# Nanobody mutations against a lipoyl-binding domain-containing protein

The target is a bacterial lipoyl-binding domain-containing protein.

Target sequence: MSVKVKSEVVGSVWKCECETGQTVGEGDVLFIIESMKMEIPVEATHAGTVSEVLVKEGESIAEGQLLAVVDPA

Starting nanobody, numbered sequentially along its chain: EVQLVESGGGLVQPGGSLRLSCAASGFIFWTKRMYWVRQAPGKGLEWVATISGLGGVTYYVDSVKGRFTISRDNAKKSLYLQMNSLRAEDTAVYYCARFRNFADGGEPDLSLIDYRGQGTLVTVSS

In silico complex, binder last:
């Protein structure tokens, strides 16, 4: 079952810390979203392999926007 | 350039304690999962402990569970290993490390070491 990684806030992608094919673990920081001058980390909730990265650094992000998909281990 | 510098090793009696430190520079520290690994004399590299970038998730090799505690201070860009109840089998050079990938359960594929320091020697002897 794929895990959808979404932003909880409106903002922009300050850093993308993952790429397609990367193995990630619970608690890994996948993105940092800049929102209202705050750096908001988006963490993996499950270990797995990143199957898609749907956003780029600098991209404007809506609340609830899908950022990446992780296929669980 | 990425640098990892370990310190805090030394000679200690069985049952004693040591705290290892690792100073990190050259990368965004708080976003990176970090590891301690060790190499006993004449042996291969062994994974010891893992900590997530924000510090909320930790893993340990079974042989050190309950005795060692990995921690980090992201403001100081520092990684720590508190070692209690030390045993002769803990004698090793200890390395602070970063890996490209992660395996489930926190134990990394040791062939995927991205960076490590020069190590700090821990000797547990009477």
């Amino acid at each position: 079952m794929s895990v959808k990684v979404k932003s909880e806030v409106v903002g922009s992608v300050w850093k993308c810390e993952c790429e397609t094919g990367q193995t990630v673990g619970e608690g890994d920081v996948l993105f940092i979203i800049e929102s209202m001058k705050m750096e908001i980390p988006v963490e993996a909730t499950h270990a797995g392999t990143v199957s898609e990265v749907l956003v780029k650094e600098g991209e404007s992000i809506a609340e609830g926007q899908l950022l990446a998909v992780v296929d669980p281990a | 350039e990425v640098q990892l510098v370990e310190s805090g090793g030394g000679l200690v009696q069985p049952g004693g304690s040591l705290r290892l430190s690792c100073a990190a520079s050259g990368f965004i520290f708080w976003t990176k999962r970090m590891y301690w690994v060790r190499q006993a004399p004449g042996k291969g590299l062994e994974w010891v402990a893992t900590i997530s970038g924000l510090g909320g998730v930790t893993y340990y090799v079974d042989s050190v569970k309950g005795r060692f505690t990995i921690s980090r201070d992201n403001a100081k860009k520092s990684l720590y290993l508190q070692m209690n109840s030390l045993r002769a089998e803990d004698t090793a050079v200890y390395y602070c490390a970063r890996f490209r990938n992660f395996a489930d359960g926190g134990e990394p594929d040791l062939s995927l070491i991205d960076y490590r320091g020069q190590g700090t020697l821990v000797t547990v002897s009477s």

All structures and binding effects here are computed rather than measured, so they may be mistaken.

## Ile28 to Thr, Gly56 to Asp

What happens when the binder's CDR1 and CDR2 loops each become more polar?

The variant is predicted to bind more weakly. Ile28 lies against target Lys15, while Gly56 has no steady partner. Threonine offers less nonpolar surface, and aspartate may be repelled by this acidic target. The starting design remains the parent sequence, which is replaced only if a variant outranks it.

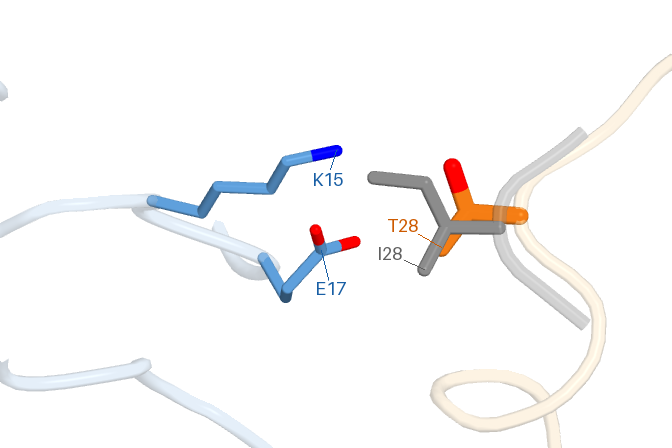
Ile28 to Thr near target Lys15 and Glu17, with the old side chain gray, the new one orange and target residues blue. Only one of the repeated predictions is pictured each time, with dashes for its possible hydrogen bonds; the text goes by what most predictions agree on, which may be fewer bonds.

## Arg33 to His, Asn101 to Tyr, Phe102 to Trp

How do new aromatic rings in CDR1 and CDR3 fare?

They bring a predicted loss. Arg33 forms a salt bridge with target Asp28 and a hydrogen bond to the Glu26 backbone, which short, mostly neutral histidine probably cannot reproduce. Asn101 and Phe102 both meet target Thr23, where larger side chains may not fit.

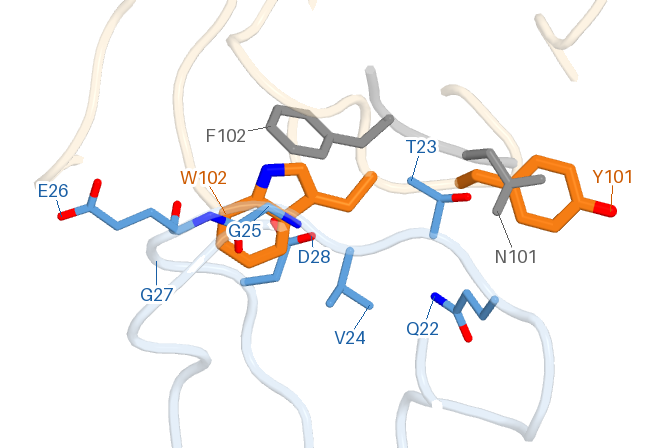
Phe102 to Trp and Asn101 to Tyr, overlaid on the parent's pose beside target Gln22 through Asp28.

## Thr31 to Tyr, Phe102 to Trp

What does extra bulk in CDR1 and CDR3 do?

This variant ranks lower. Thr31 nestles among target Glu17, Val29 and Ile32, and Phe102 covers target Thr23, Val24, Gly25 and Ala47. Either site may be overfilled, though the model cannot place the variant reliably.

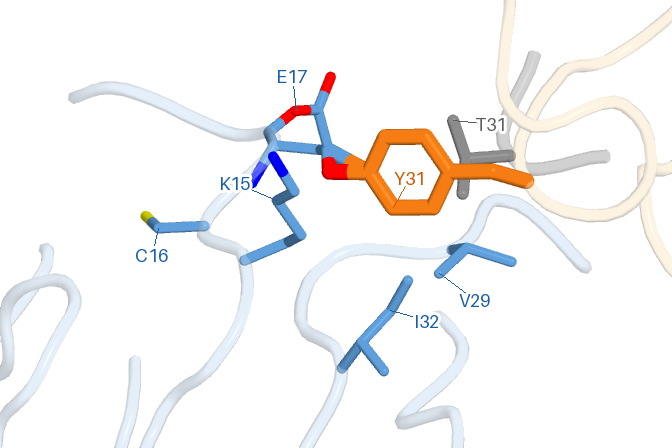
Thr31 to Tyr near target Glu17, Val29 and Ile32.

## Ile28 to Glu, Phe102 to Ile

How does an acid in CDR1 combine with a branched side chain in CDR3?

The result is expected to be a weaker binder. Glutamate could in principle pair with target Lys15, which Ile28 touches, but target Glu17 is nearby and may repel it. Position 102 also loses the ring that rests on target Val24 and Gly25.

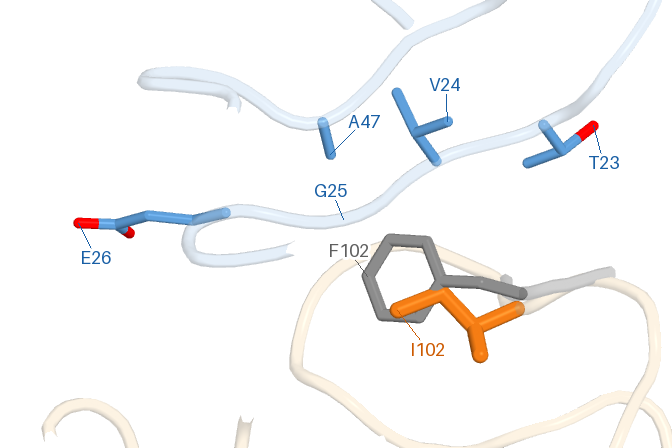
Phe102 to Ile near target Thr23, Val24, Gly25 and Ala47.

## Thr31 to Asp, Leu54 to Phe

What if CDR1 takes a negative charge and CDR2 a ring?

By the model, binding becomes less likely. Aspartate would put a like charge beside target Glu17, one of Thr31's partners. Leu54 fits against target Val29, Pro41 and Glu43, a surface that a rigid ring may follow less well.

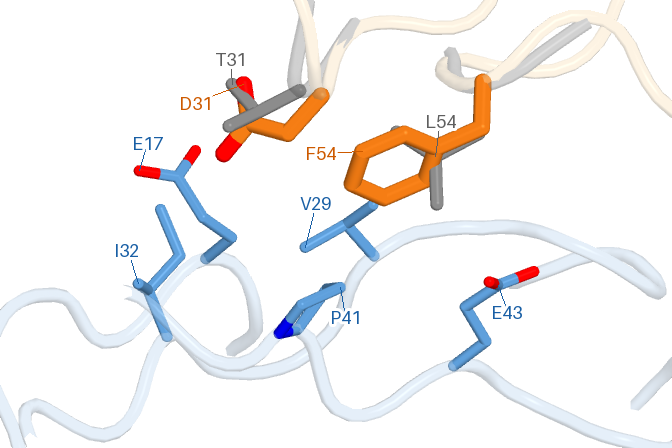
Leu54 to Phe and Thr31 to Asp on the parent's pose, with target Glu17, Val29, Pro41 and Glu43.

## Thr31 to Asn, Asn101 to Thr

Can these small polar residues in CDR1 and CDR3 trade places?

The exchange gives a predicted loss. Asparagine lacks the threonine methyl group that likely suits target Val29 and Ile32. At position 101, threonine may be too short to keep the hydrogen bond to the target's Thr23 backbone.

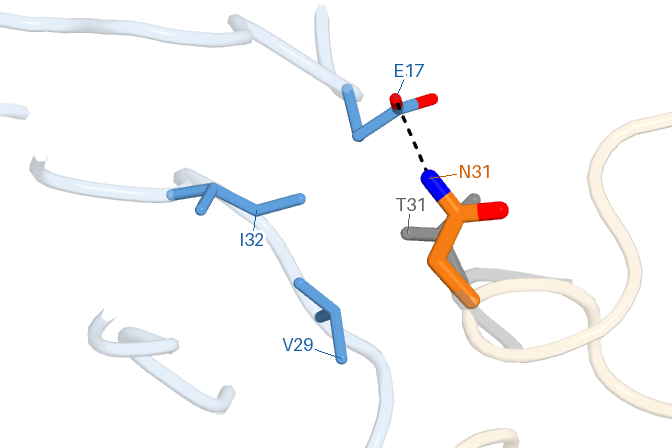
Thr31 to Asn beside target Glu17, Val29 and Ile32.

## Trp30 to Met, Phe102 to Ile

What follows when CDR1 and CDR3 each exchange an aromatic residue for an aliphatic one?

Predicted binding is about unchanged, and the parent sequence stays. Met30 keeps tryptophan's contact with target Ile32, while Ile102 leaves phenylalanine's patch for target Asp28. Arg33 loses its hydrogen bond to target Glu26, and Asn101 its packing against target Thr23. Since Ile102 is tolerated here, Glu28 becomes the likelier cause when those two were paired.

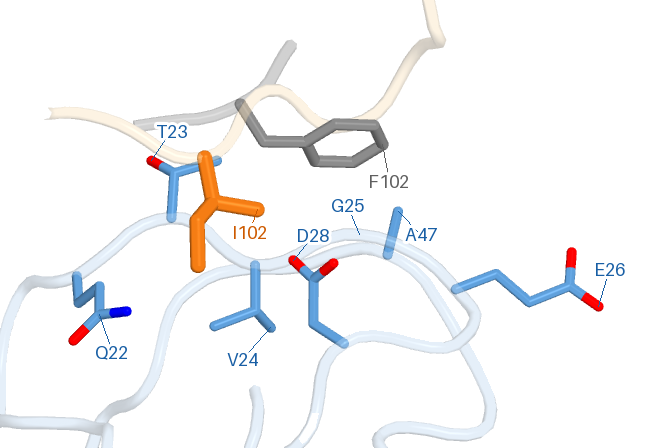
Phe102 to Ile with target Thr23, Val24, Asp28 and Ala47.

## Arg33 to Asn, Val57 to Leu, Asn101 to His

Where does this mutation in each of the three loops leave the binder?

It ranks below the parent sequence. Neutral asparagine cannot replace Arg33's salt bridge to target Asp28, a plausible cost. Val57's contact with target Glu26 and Asn101's hydrogen bond to target Thr23 may also be disturbed.

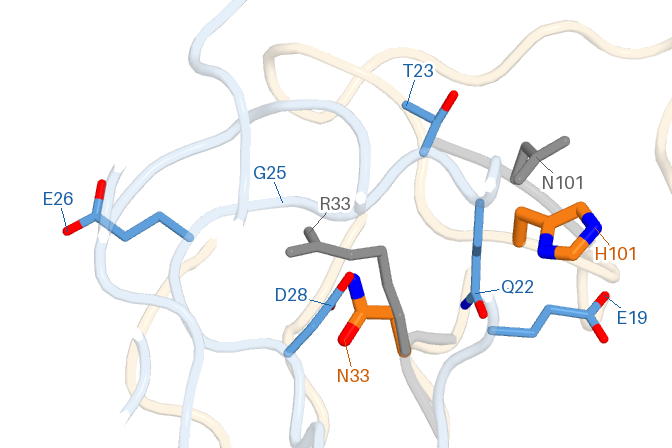
Asn101 to His and Arg33 to Asn, superimposed on the parent's pose near target Thr23, Glu26 and Asp28.

## Arg33 to Lys, Gly53 to Asn, Asn101 to His

What if position 33 stays positive while CDR2 and CDR3 gain bulk?

Weaker binding is predicted. Lysine may not match arginine's reach to target Asp28 and Glu26. Alternatively, Asn53 could crowd target Gly27, which Gly53 only grazes, or His101 could lose the bond to target Thr23.

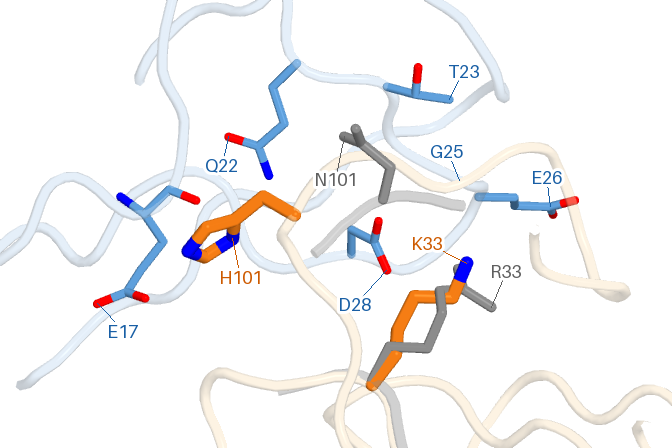
Asn101 to His and Arg33 to Lys on the parent's pose, with target Thr23, Glu26 and Asp28.

## Thr31 to Gly, Val57 to Pro

How does the binder respond to a flexible residue in CDR1 and a rigid one in CDR2?

It is less likely to bind, by the model. Glycine removes the side chain that meets target Glu17, Val29 and Ile32. Proline may distort the backbone where Val57 leans on target Glu26.

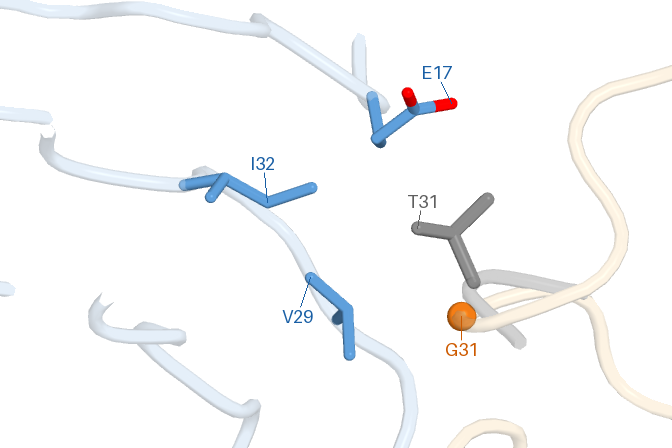
Thr31 to Gly near target Glu17, Val29 and Ile32.

## Ile28 to Leu, Gly53 to Ala, Arg100 to Lys

What comes of one conservative mutation in each loop?

The variant is predicted to bind more tightly and becomes the parent sequence. Leu28 rests on target Trp14, whereas isoleucine met Lys15. Ala53 brushes target Val29 as well as Gly27, and Lys100 gives up arginine's faint contact with target Gln22.

Elsewhere, Trp30 gains contact with target Glu39, while Thr31 loses its packing against target Glu17 and Arg33 its bond to the target's Glu26 backbone. Better nonpolar packing may outweigh those losses, but no single mutation can take the credit.

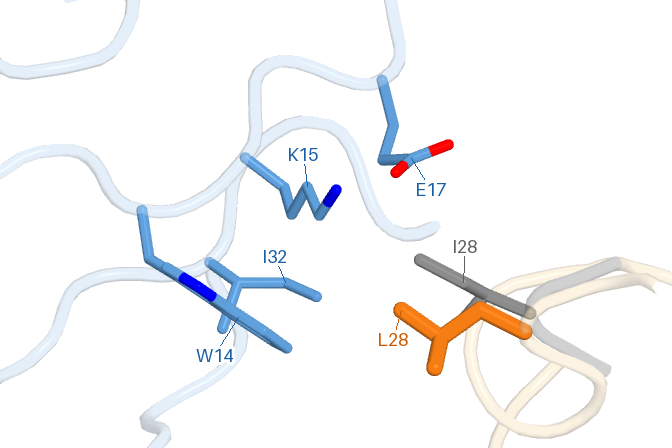
Ile28 to Leu beside target Trp14 and Lys15.

## Trp30 to Leu, Leu54 to Met

Are hydrophobic side chains interchangeable at these CDR1 and CDR2 positions?

This pair produces a large predicted loss. In the parent sequence, Trp30 spans target Ile32, Glu39 and Pro41, and Leu54 meets target Pro41 and Glu43. Leucine probably cannot cover tryptophan's footprint and may adapt less well than the methionine tolerated there earlier. Met54 could also contribute.

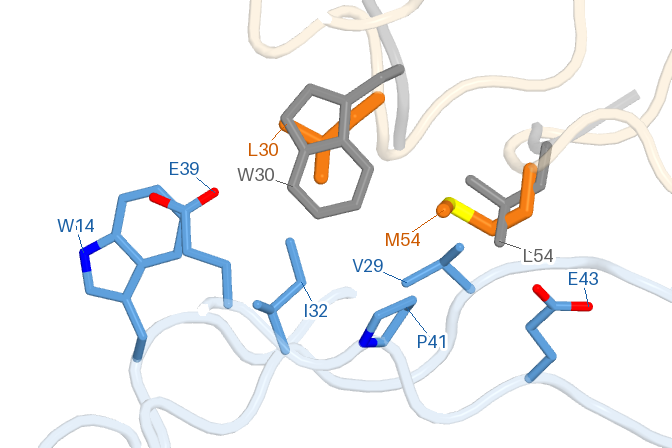
Trp30 to Leu and Leu54 to Met near target Ile32, Glu39, Pro41 and Glu43.

## Trp30 to Val, Ala53 to Asp, Leu54 to Tyr

What if position 30 shrinks while CDR2 gains an acid and a ring?

A much weaker binder is expected. Valine likely leaves much of Trp30's patch uncovered, and tyrosine may not fit where Leu54 meets target Pro41 and Glu43. Asp53 would also bring charge close to the target's nonpolar Val29.

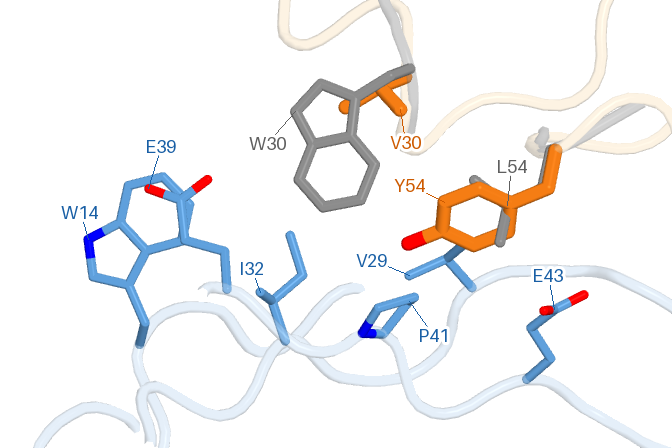
Leu54 to Tyr and Trp30 to Val, overlaid on the parent's pose near target Ile32, Pro41 and Glu43.

## Val57 to Ile, Phe99 to Leu

How does a larger hydrophobic residue in CDR2 combine with a smaller one in CDR3?

Together they give a predicted gain, and both are carried forward. Ile57 keeps valine's contact with target Glu26, and position 99 has no steady target partner before or after. However, Lys100 now forms a salt bridge with target Glu19, and Thr31 gains packing against target Val29, while Ser52 eases away from target Gly27. The benefit may be indirect, through a shift in the loops.

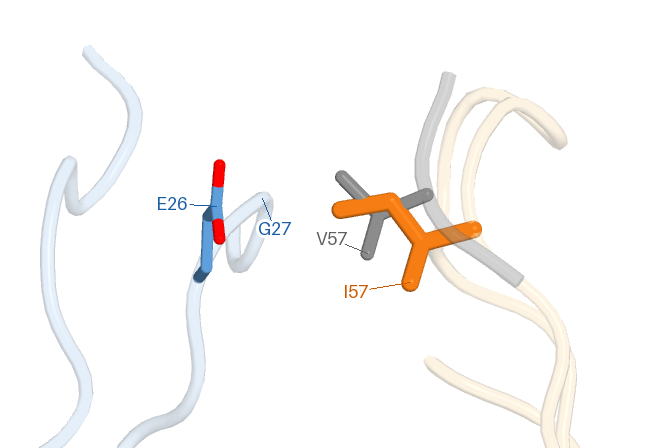
Val57 to Ile beside target Glu26 and Gly27.

## Leu112 to Asp, Asp114 to Glu

Does adding one acid and lengthening another near the end of CDR3 matter?

The variant ranks higher and becomes the parent sequence. Neither position steadily touches the target before or after, so the contacts do not explain this result.

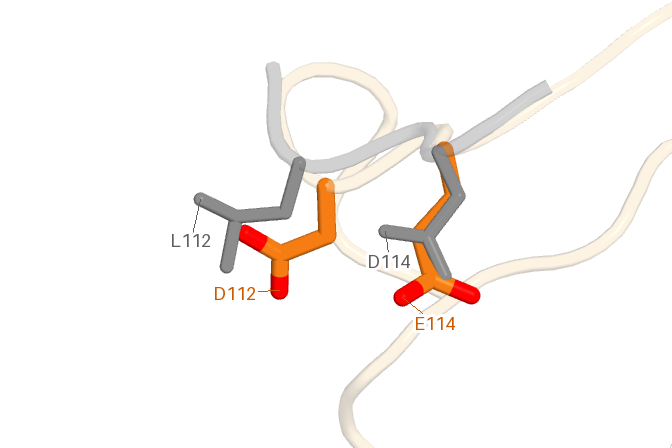
Leu112 to Asp and Asp114 to Glu, with no target residue close enough to show.

## Ser52 to Asn, Leu54 to Thr, Phe102 to Arg

What do two polar replacements in CDR2 and a positive charge in CDR3 do?

The model makes this variant far less likely to bind. Phe102 lies on target Val24, Gly25 and Ala47, with a backbone-to-backbone hydrogen bond to Thr23. Arginine probably suits that nonpolar patch poorly, despite the target's overall negative charge. Thr54 may also lose leucine's contact with target Glu43, and Asn52 may crowd target Gly27, which serine only skims.

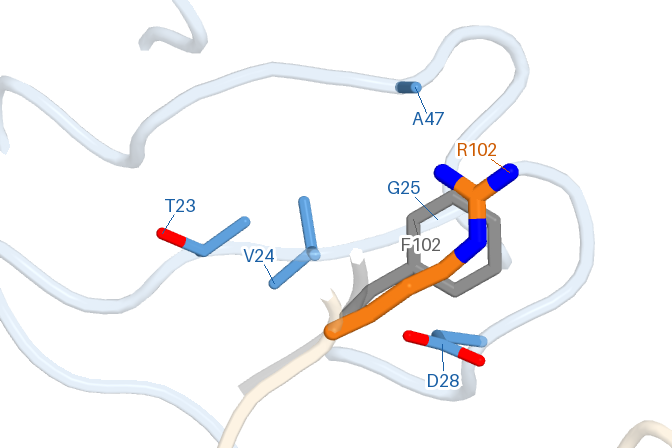
Phe102 to Arg near target Thr23, Val24, Gly25 and Ala47.

## Trp30 to Tyr, Asn101 to Leu

What results from a different ring in CDR1 and a nonpolar residue in CDR3?

Binding is predicted to be much weaker, so the parent sequence stands. Tyr30 keeps contact with target Ile32 and hydrogen-bonds to Glu39, but lacks tryptophan's contact with Pro41. Leu101 cannot make asparagine's hydrogen bond to the target's Thr23 backbone. These losses apparently outweigh Leu54's added packing against target Val29 and Pro41.

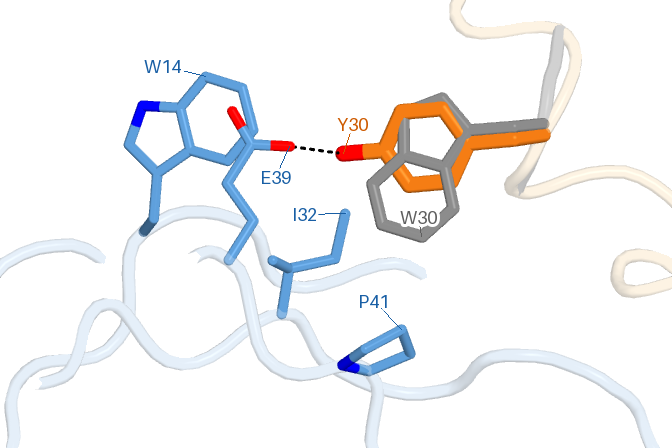
Trp30 to Tyr with target Trp14, Ile32, Glu39 and Pro41.

## What this target wants from a binder

The best design carries Leu28, Ala53, Ile57, Leu99, Lys100, Asp112 and Glu114. It ranks far above the start, and its interface is predicted with moderate confidence.

Final sequence: EVQLVESGGGLVQPGGSLRLSCAASGFLFWTKRMYWVRQAPGKGLEWVATISALGGITYYVDSVKGRFTISRDNAKKSLYLQMNSLRAEDTAVYYCARLKNFADGGEPDLSDIEYRGQGTLVTVSS

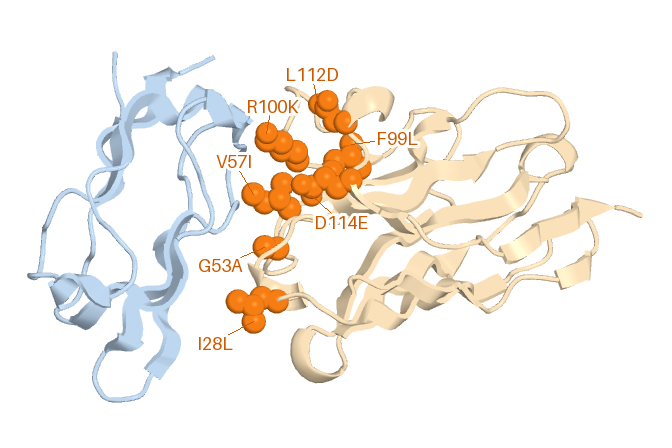
The final complex, with the target pale blue, the binder pale orange and side chains that differ from the start as orange spheres.

The predictions favor positive side chains placed opposite the target's acids: binder Lys32 at Glu17, Arg33 at Asp28 and Lys100 at Glu19. They also favor hydrophobic packing, with binder Leu28 on target Trp14 and Lys15, Trp30 on Ile32 and Pro41, Leu54 on Glu43, Ile57 on Glu26, and Phe102 on Val24, Gly25 and Ala47. Small polar residues complete the fit, as Thr31 hydrogen-bonds to target Glu17 and Asn101 to the target's Thr23 backbone.

The predictions argue against replacing Thr31, Arg33, Leu54 or Asn101, against polar residues at position 28, and against branched aliphatic residues at 30 or tryptophan and arginine at 102. Every variant combines several mutations, so these preferences for individual positions remain inferences.